# Shaping a minibinder against the helical face of an IS200-like transposase

A glutamate stands out on one helix of this target, an acidic side chain next to a stretch of small alanines and an isoleucine. The target is a bacterial protein containing a transposase IS200-like domain, and the binder is a 92-residue miniprotein. All structures and outcomes here come from computation, so treat them as plausible predictions that no experiment has checked.

Target sequence: MPNDYIQLYVHLIWCTWDRLPLLTEDIESEVFAAIIAKCHELKTRVIALNGVADHIHLLVALPASLSVAKLVGQIKGASSHLIRKVLRPDKPFQWSGTYAAITVDPAAVERVAEYIRNQKRHHAAQCLRHEWEPLEALQTPLDFQSRRMDGCSDS

Starting binder: MSEEEVKELLIELIDKAVKEDKDIVVISKEDAEEIRKLFPEKEEKEYKYDGNYSIIRRGSSILLKNKDGKTIAVLLSGDRLILPGYVSYRRR

Here is the predicted structure of the unmutated complex.
Amino acid sequence: MPNDYIQLYVHLIWCTWDRLPLLTEDIESEVFAAIIAKCHELKTRVIALNGVADHIHLLVALPASLSVAKLVGQIKGASSHLIRKVLRPDKPFQWSGTYAAITVDPAAVERVAEYIRNQKRHHAAQCLRHEWEPLEALQTPLDFQSRRMDGCSDS
Amino acid sequence: MSEEEVKELLIELIDKAVKEDKDIVVISKEDAEEIRKLFPEKEEKEYKYDGNYSIIRRGSSILLKNKDGKTIAVLLSGDRLILPGYVSYRRR
Repeated sequence: MPNDYIQLYVHLIWCTWDRLPLLTEDIESEVFAAIIAKCHELKTRVIALNGVADHIHLLVALPASLSVAKLVGQIKGASSHLIRKVLRPDKPFQWSGTYAAITVDPAAVERVAEYIRNQKRHHAAQCLRHEWEPLEALQTPLDFQSRRMDGCSDS
Repeated sequence: MSEEEVKELLIELIDKAVKEDKDIVVISKEDAEEIRKLFPEKEEKEYKYDGNYSIIRRGSSILLKNKDGKTIAVLLSGDRLILPGYVSYRRR
């Protein structure tokens, strides 16, 4: 409602199906465009967006009226449709069915945004491999991770 | 309008959006339709200009690429020009 004070920041991470390197440089810009456009339609402010061949990091300011699940479903749907129908219609593409959503303290928003923006630079410029930290952000304790790793039916 | 005039328009819109710290620009439906007519869908054809920019039609999407082949703007189906490499760095 008008005059509400909403400071909800979410760091979203999701992968391609089976971590295959499907998000290639030749389609990445258009995929990001689809994600940005859908966030705009859902009145969700994009703070940082970056990715590598097998996963995406997205930091948003989430409106109070939108669930994380709805946002993720919409941006995965829009980007998957673009890839399958326009960018690479002759090759299969699929996102993983899972994602990570991590609340971000308003005081940490700039640090998380910087972390996201630097991932591409580290990969592209000098092939630095310490960017595997986004993979650690997706990892959970082994027993929680084991429950998810039965995988294709874990919903 | 000519193909060169479209290139110039898109670059002006990109420059304005960057100065205004925006990752999206709305253009008129008339301009979007005219742009799509000028770059008819042909498989993998690239429309090159002066060596600095090129335009590719891919389905209903129009892509503006710089000389390094990087897509700097995308006109998705409809009337929105998106700057995908420009994720906002000013959020207050």

The glutamate is target E30, and its helix also presents S29, F32, A33, I36, A37 and H40. Every mutation below is in the binder, and each design is built from and compared with the best design so far.

## Target E30 and the helix beyond it

With R58->M, the design ranks far lower than the start. Binder R58, on the third strand, forms a salt bridge with target E30 and rests against target L87. Methionine keeps a long greasy chain but has no charge, and the model no longer places the binder reliably. The lost charge pairing is the likely cause.

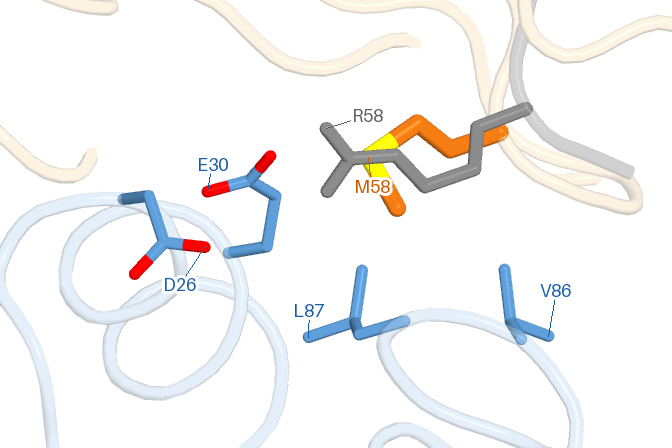
R58->M overlaid on the earlier pose near target D26, E30, V86 and L87, with the old side chain in gray, the new one in orange and target residues in blue. Throughout, dashed lines are the polar contacts of just the one model drawn; the discussion ignores those that don't recur across predictions.

Combining D23->K and V87->W makes the modelled interaction much weaker. Binder D23 lies in a loop against target I36, while binder V87, in a helix, only grazes target A48, L49 and R117. The variant has no dependable pose, and either the charge reversal or the bulky tryptophan could be responsible.

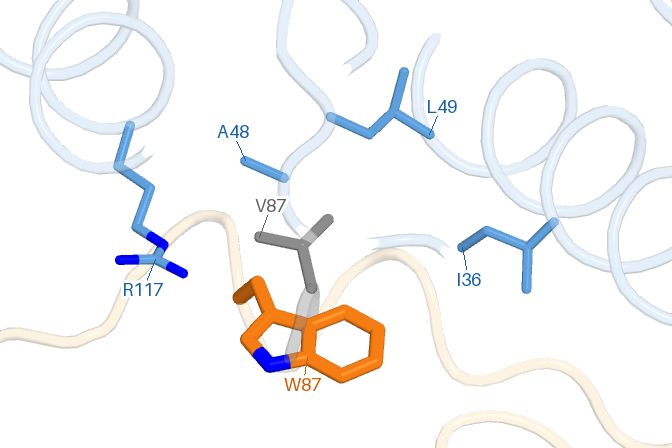
V87->W overlaid on the earlier pose, with target I36, A48, L49 and R117.

L76->M leaves the ranking about level, so it is not kept. The loop leucine just brushes target A33, A34 and A37. Methionine settles against A34, and binder D23 gains a hydrogen bond to target H40, but these additions bring no clear benefit.

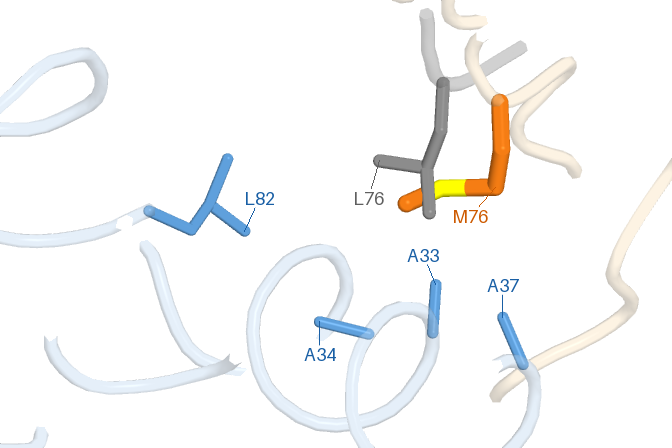
L76->M beside target A33, A34, A37 and L82.

For R58->M together with P84->H, the predicted effect is strongly negative. Besides removing the salt bridge, this replaces a compact proline nestled against target S29, F32 and A33 with a larger polar ring. The binder's placement becomes uncertain, but R58->M does that alone, so we learn little about histidine.

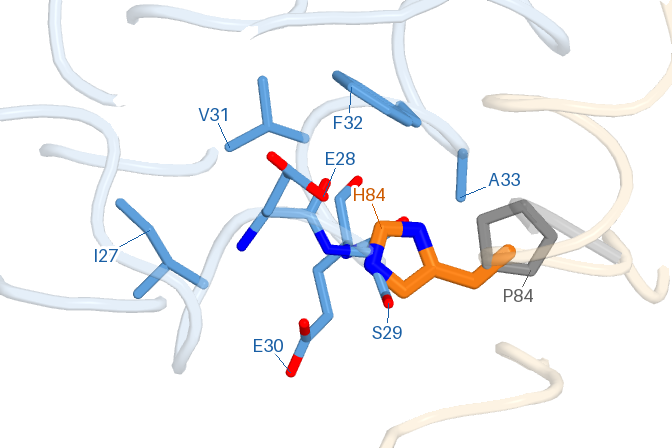
P84->H overlaid on the earlier pose, along target I27 through A33.

The design carrying D23->S and I24->P ranks lower. These binder neighbours normally touch target I36 and H40, respectively, and the variant lacks a trustworthy pose. Proline has no backbone NH and may disturb the first strand, although the serine could also contribute.

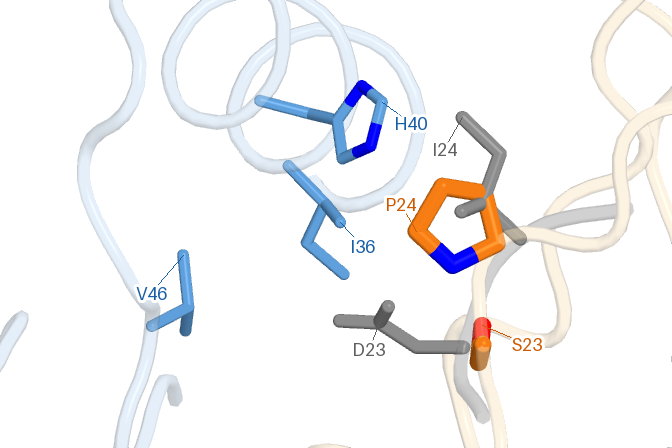
D23->S and I24->P near target I36, H40 and V46.

## The binder's sheet against the target helix

I82->V strengthens the modelled interaction and gives a new best design so far. On the sixth strand, isoleucine contacts target A33, I36 and A37, whereas valine keeps only A33 and I36. Meanwhile, binder I24 now reaches target A37 and binder L76 rests on target A33. Removing a methyl group probably lets the surrounding side chains sit closer to this flat surface.

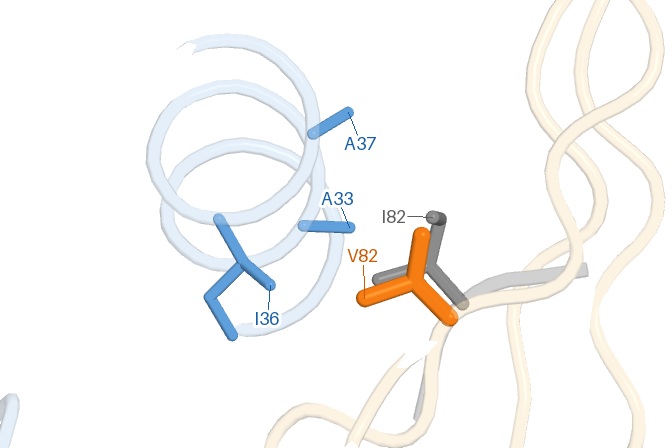
I82->V facing target A33, I36 and A37.

Adding L63->Y and V87->W to that design drops it far down the ranking. Binder L63 lies against target E30, and binder V87 now fits against target I36, V46 and L49. With aromatics at both positions, no convincing pose emerges. Crowding is plausible, but tryptophan again comes with another mutation and cannot take the blame alone.

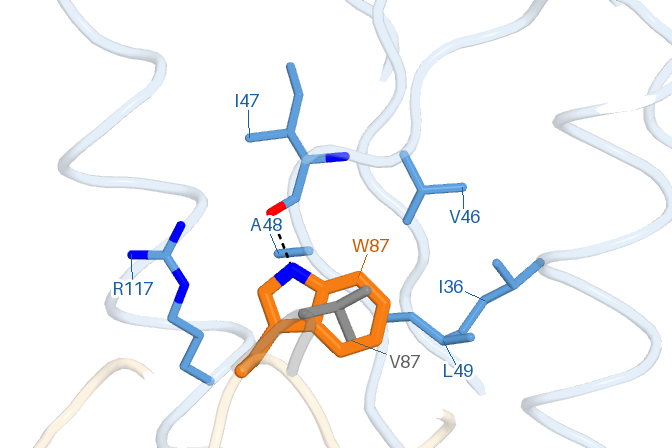
V87->W with target I36, V46, I47, A48, L49 and R117.

S60->F with V82->F has a large negative predicted effect. The loop serine only skims target V86, while the valine sits directly on target A33 and I36. The model cannot settle on a binding position. A ring at 82 may overfill a spot where trimming helped, though the two mutations are not separated.

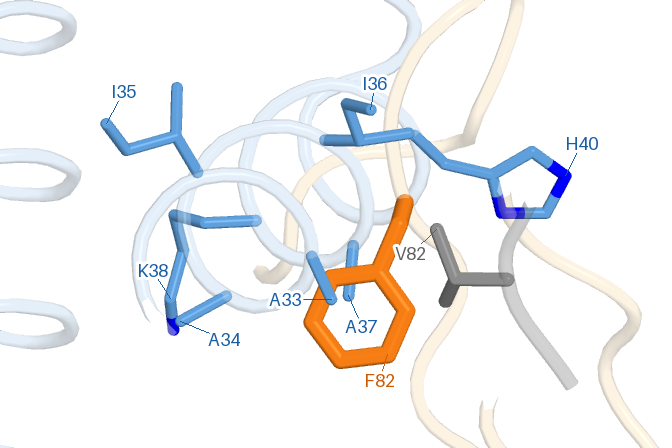
V82->F overlaid on the earlier pose, beside target A33 through K38 and H40.

## Target E30, its hydrophobic neighbours and the binder's outer surface

The modelled interaction gets far weaker with D23->L and R58->E. By now, binder R58 also donates a hydrogen bond to the backbone of target D26. Glutamate cannot do that, and it would put negative charge beside target E30. The loss of a reliable pose fits the methionine result, although replacing D23 against target I36 may matter too.

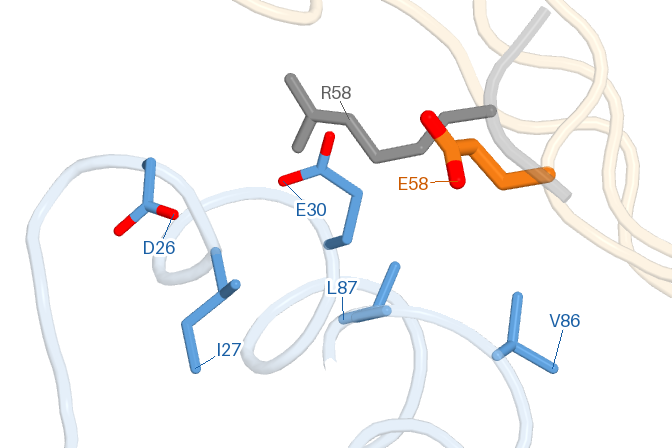
R58->E near target D26, I27, E30, V86 and L87.

E30->K, at the binder's own position 30, has an essentially neutral predicted effect and is not carried forward. Neither side chain on this second helix makes lasting contact with the target.

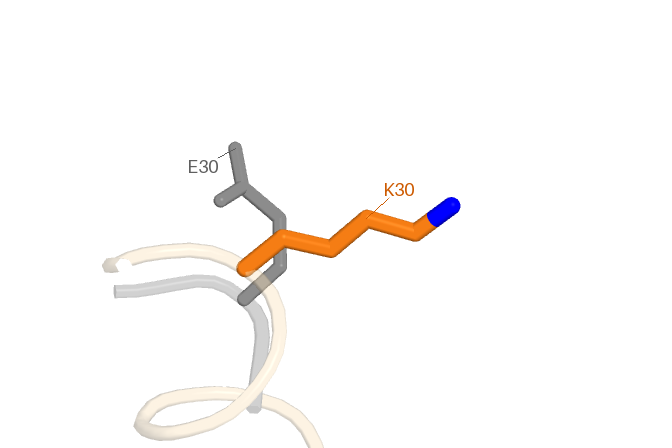
Binder E30->K, with no target residue near enough to draw.

With I24->L and S61->L, the design ranks far higher and becomes the best design so far. Leucine at 24 keeps the same target partners, A37 and H40. On the fourth strand, S61 has no persistent contact, but L61 reaches target E30, L82 and V86. Covering these hydrophobic residues and the stem of the glutamate is the likelier source of the gain, though neither mutation is tested alone.

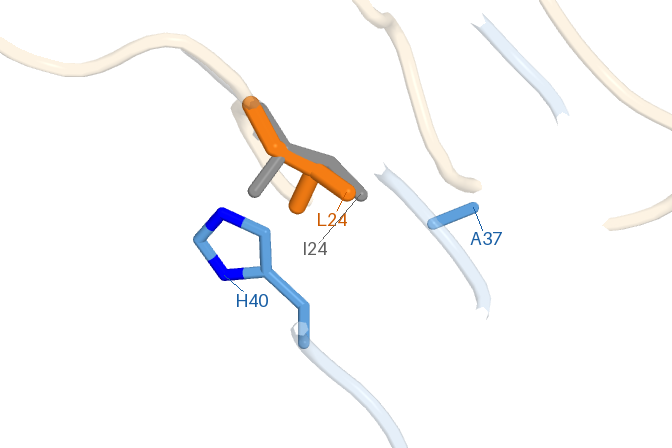
I24->L beside target A37 and H40.

P84->Y weakens the modelled interaction sharply. The proline, in the binder's third helix, now rests on target S29, and with tyrosine the pose becomes unreliable. This single mutation suggests that the position lacks room for a large ring, or needs proline's backbone constraint.

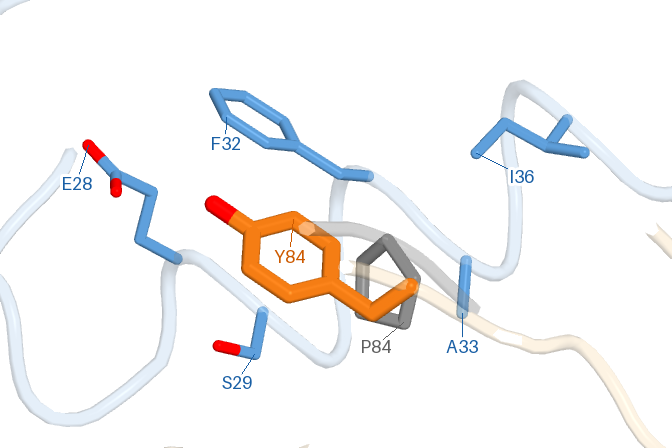
P84->Y near target E28, S29, F32, A33 and I36.

The predicted effect of E3->K plus S28->K is positive, and both join the best design so far. Neither position, in the binder's first helix and a loop, holds a steady target contact before or after. The binder becomes more positively charged, but the contacts do not explain the gain.

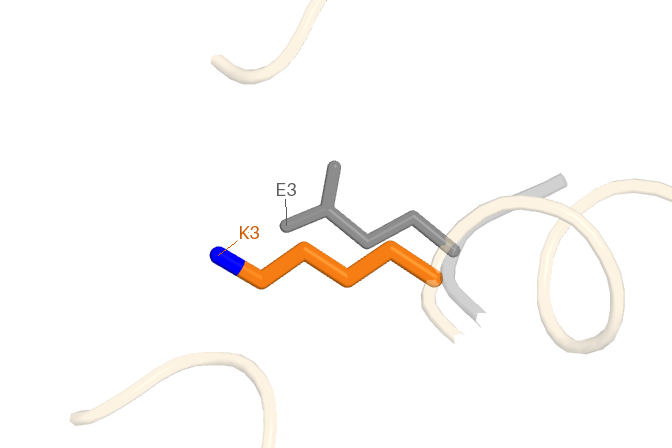
E3->K, with no target residue close enough to appear.

## The target helix and the adjoining strand

V74->E and Y89->N together rank much lower. Binder V74, on the fifth strand, covers target A33, and glutamate there comes close to the like charge of target E30. Asparagine at 89 loses the backbone hydrogen bond that Y89 makes to target R117. The binder also shifts, separating its D23 from target I36 and breaking the backbone hydrogen bond between its V87 and target L49. Repulsion may drive this, but both mutations are suspects.

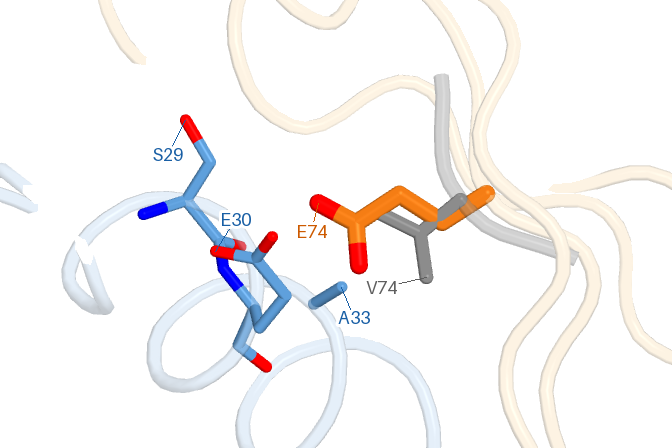
V74->E beside target S29, E30 and A33.

For T71->Y with R91->W, the modelled interaction is far weaker. The loop residue T71 touches target S29, and binder R91 sits near the like charges of target R45 and R117. Removing that repulsion might seem helpful, yet the variant has no credible pose. One or both rings may be too large.

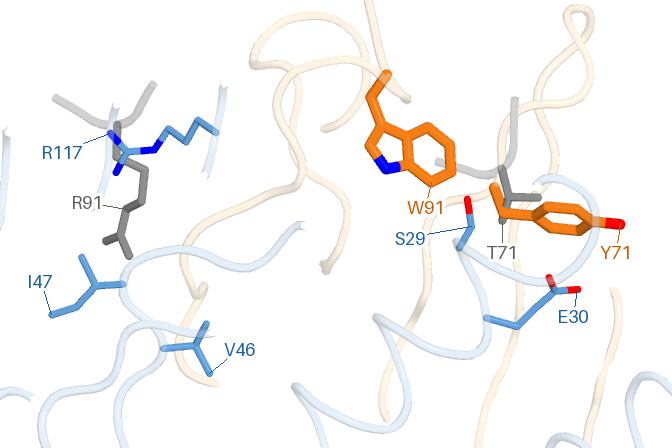
T71->Y and R91->W with target S29, E30, V46, I47 and R117.

The pair P84->L and S88->Y has a strongly negative predicted effect. Leucine extends the contact at 84 from target S29 to F32 and A33. Tyrosine also meets F32, and it links to the target L49 backbone through its own backbone, replacing the serine's hydrogen bond. However, binder V87 loses its contact with target V46 and its backbone bond to L49. The added bulk seems to displace an existing fit.

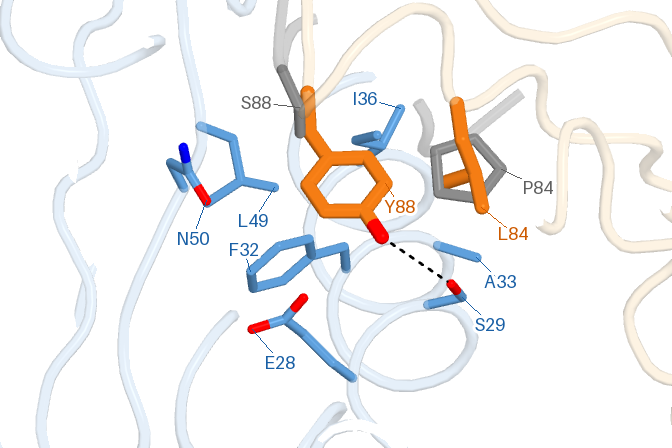
S88->Y and P84->L among target E28, S29, F32, A33, I36, L49 and N50.

L24->Y with G59->S ranks far lower. Tyrosine keeps target H40 but loses A37, while the loop serine presses on target V86, which glycine scarcely reaches. Binder L76 picks up target A34, but binder D23 leaves target I36, and R58 loses its bonds to target E30 and D26. Losing glycine's flexibility beside R58 could explain this, as could the larger ring at 24.

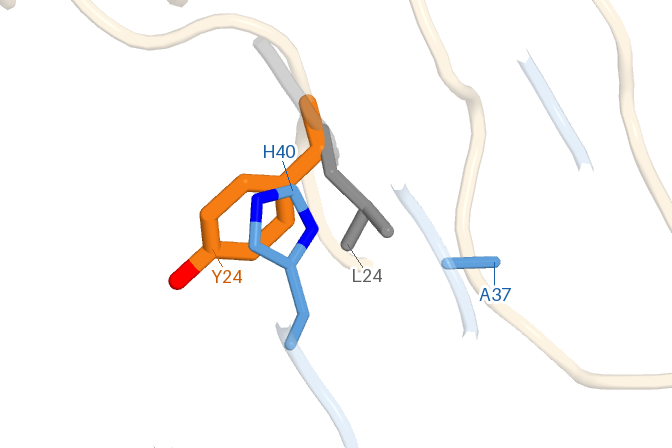
L24->Y beside target A37 and H40.

## What this target wants

The best design overall carries E3->K, I24->L, S28->K, S61->L and I82->V. It ranks far higher than the start, and its interface is predicted with confidence.

Final binder: MSKEEVKELLIELIDKAVKEDKDLVVIKKEDAEEIRKLFPEKEEKEYKYDGNYSIIRRGSLILLKNKDGKTIAVLLSGDRLVLPGYVSYRRR

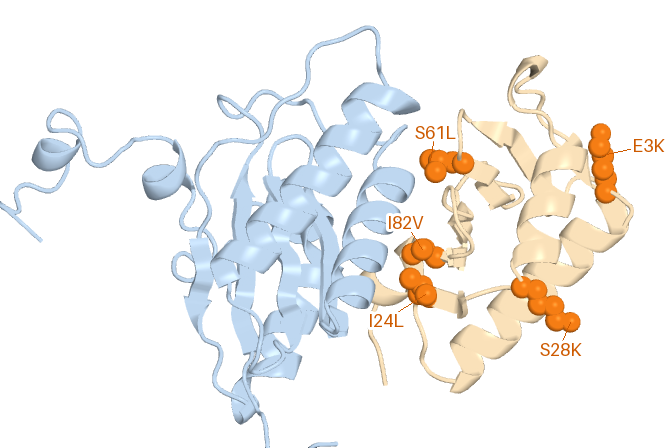
The complete final complex, with the target in pale blue, the binder in pale orange and side chains changed from the start as orange spheres.

The predictions favor arginine at binder position 58, pairing with target E30 and the D26 backbone. Around it they favor leucines at 61 and 63, with L61 reaching target L82 and V86. The flat stretch formed by target A33, I36, A37 and H40 suits modest aliphatic side chains: valines at binder 74 and 82, and leucine at 24.

Near target S29, the model prefers compact P84, with T71 also retained. Binder V87 and S88 hold the target L49 backbone, while binder Y89 and R90 engage target R117 and E114, the latter through a salt bridge.

The predictions argue against removing the charge at 58, placing acids near target E30 and enlarging P84. Every design that introduces an aromatic ring at the interface ranks far lower, although most carry a second mutation. Extra contacts appear to help only when the existing salt bridge and backbone hydrogen bonds survive.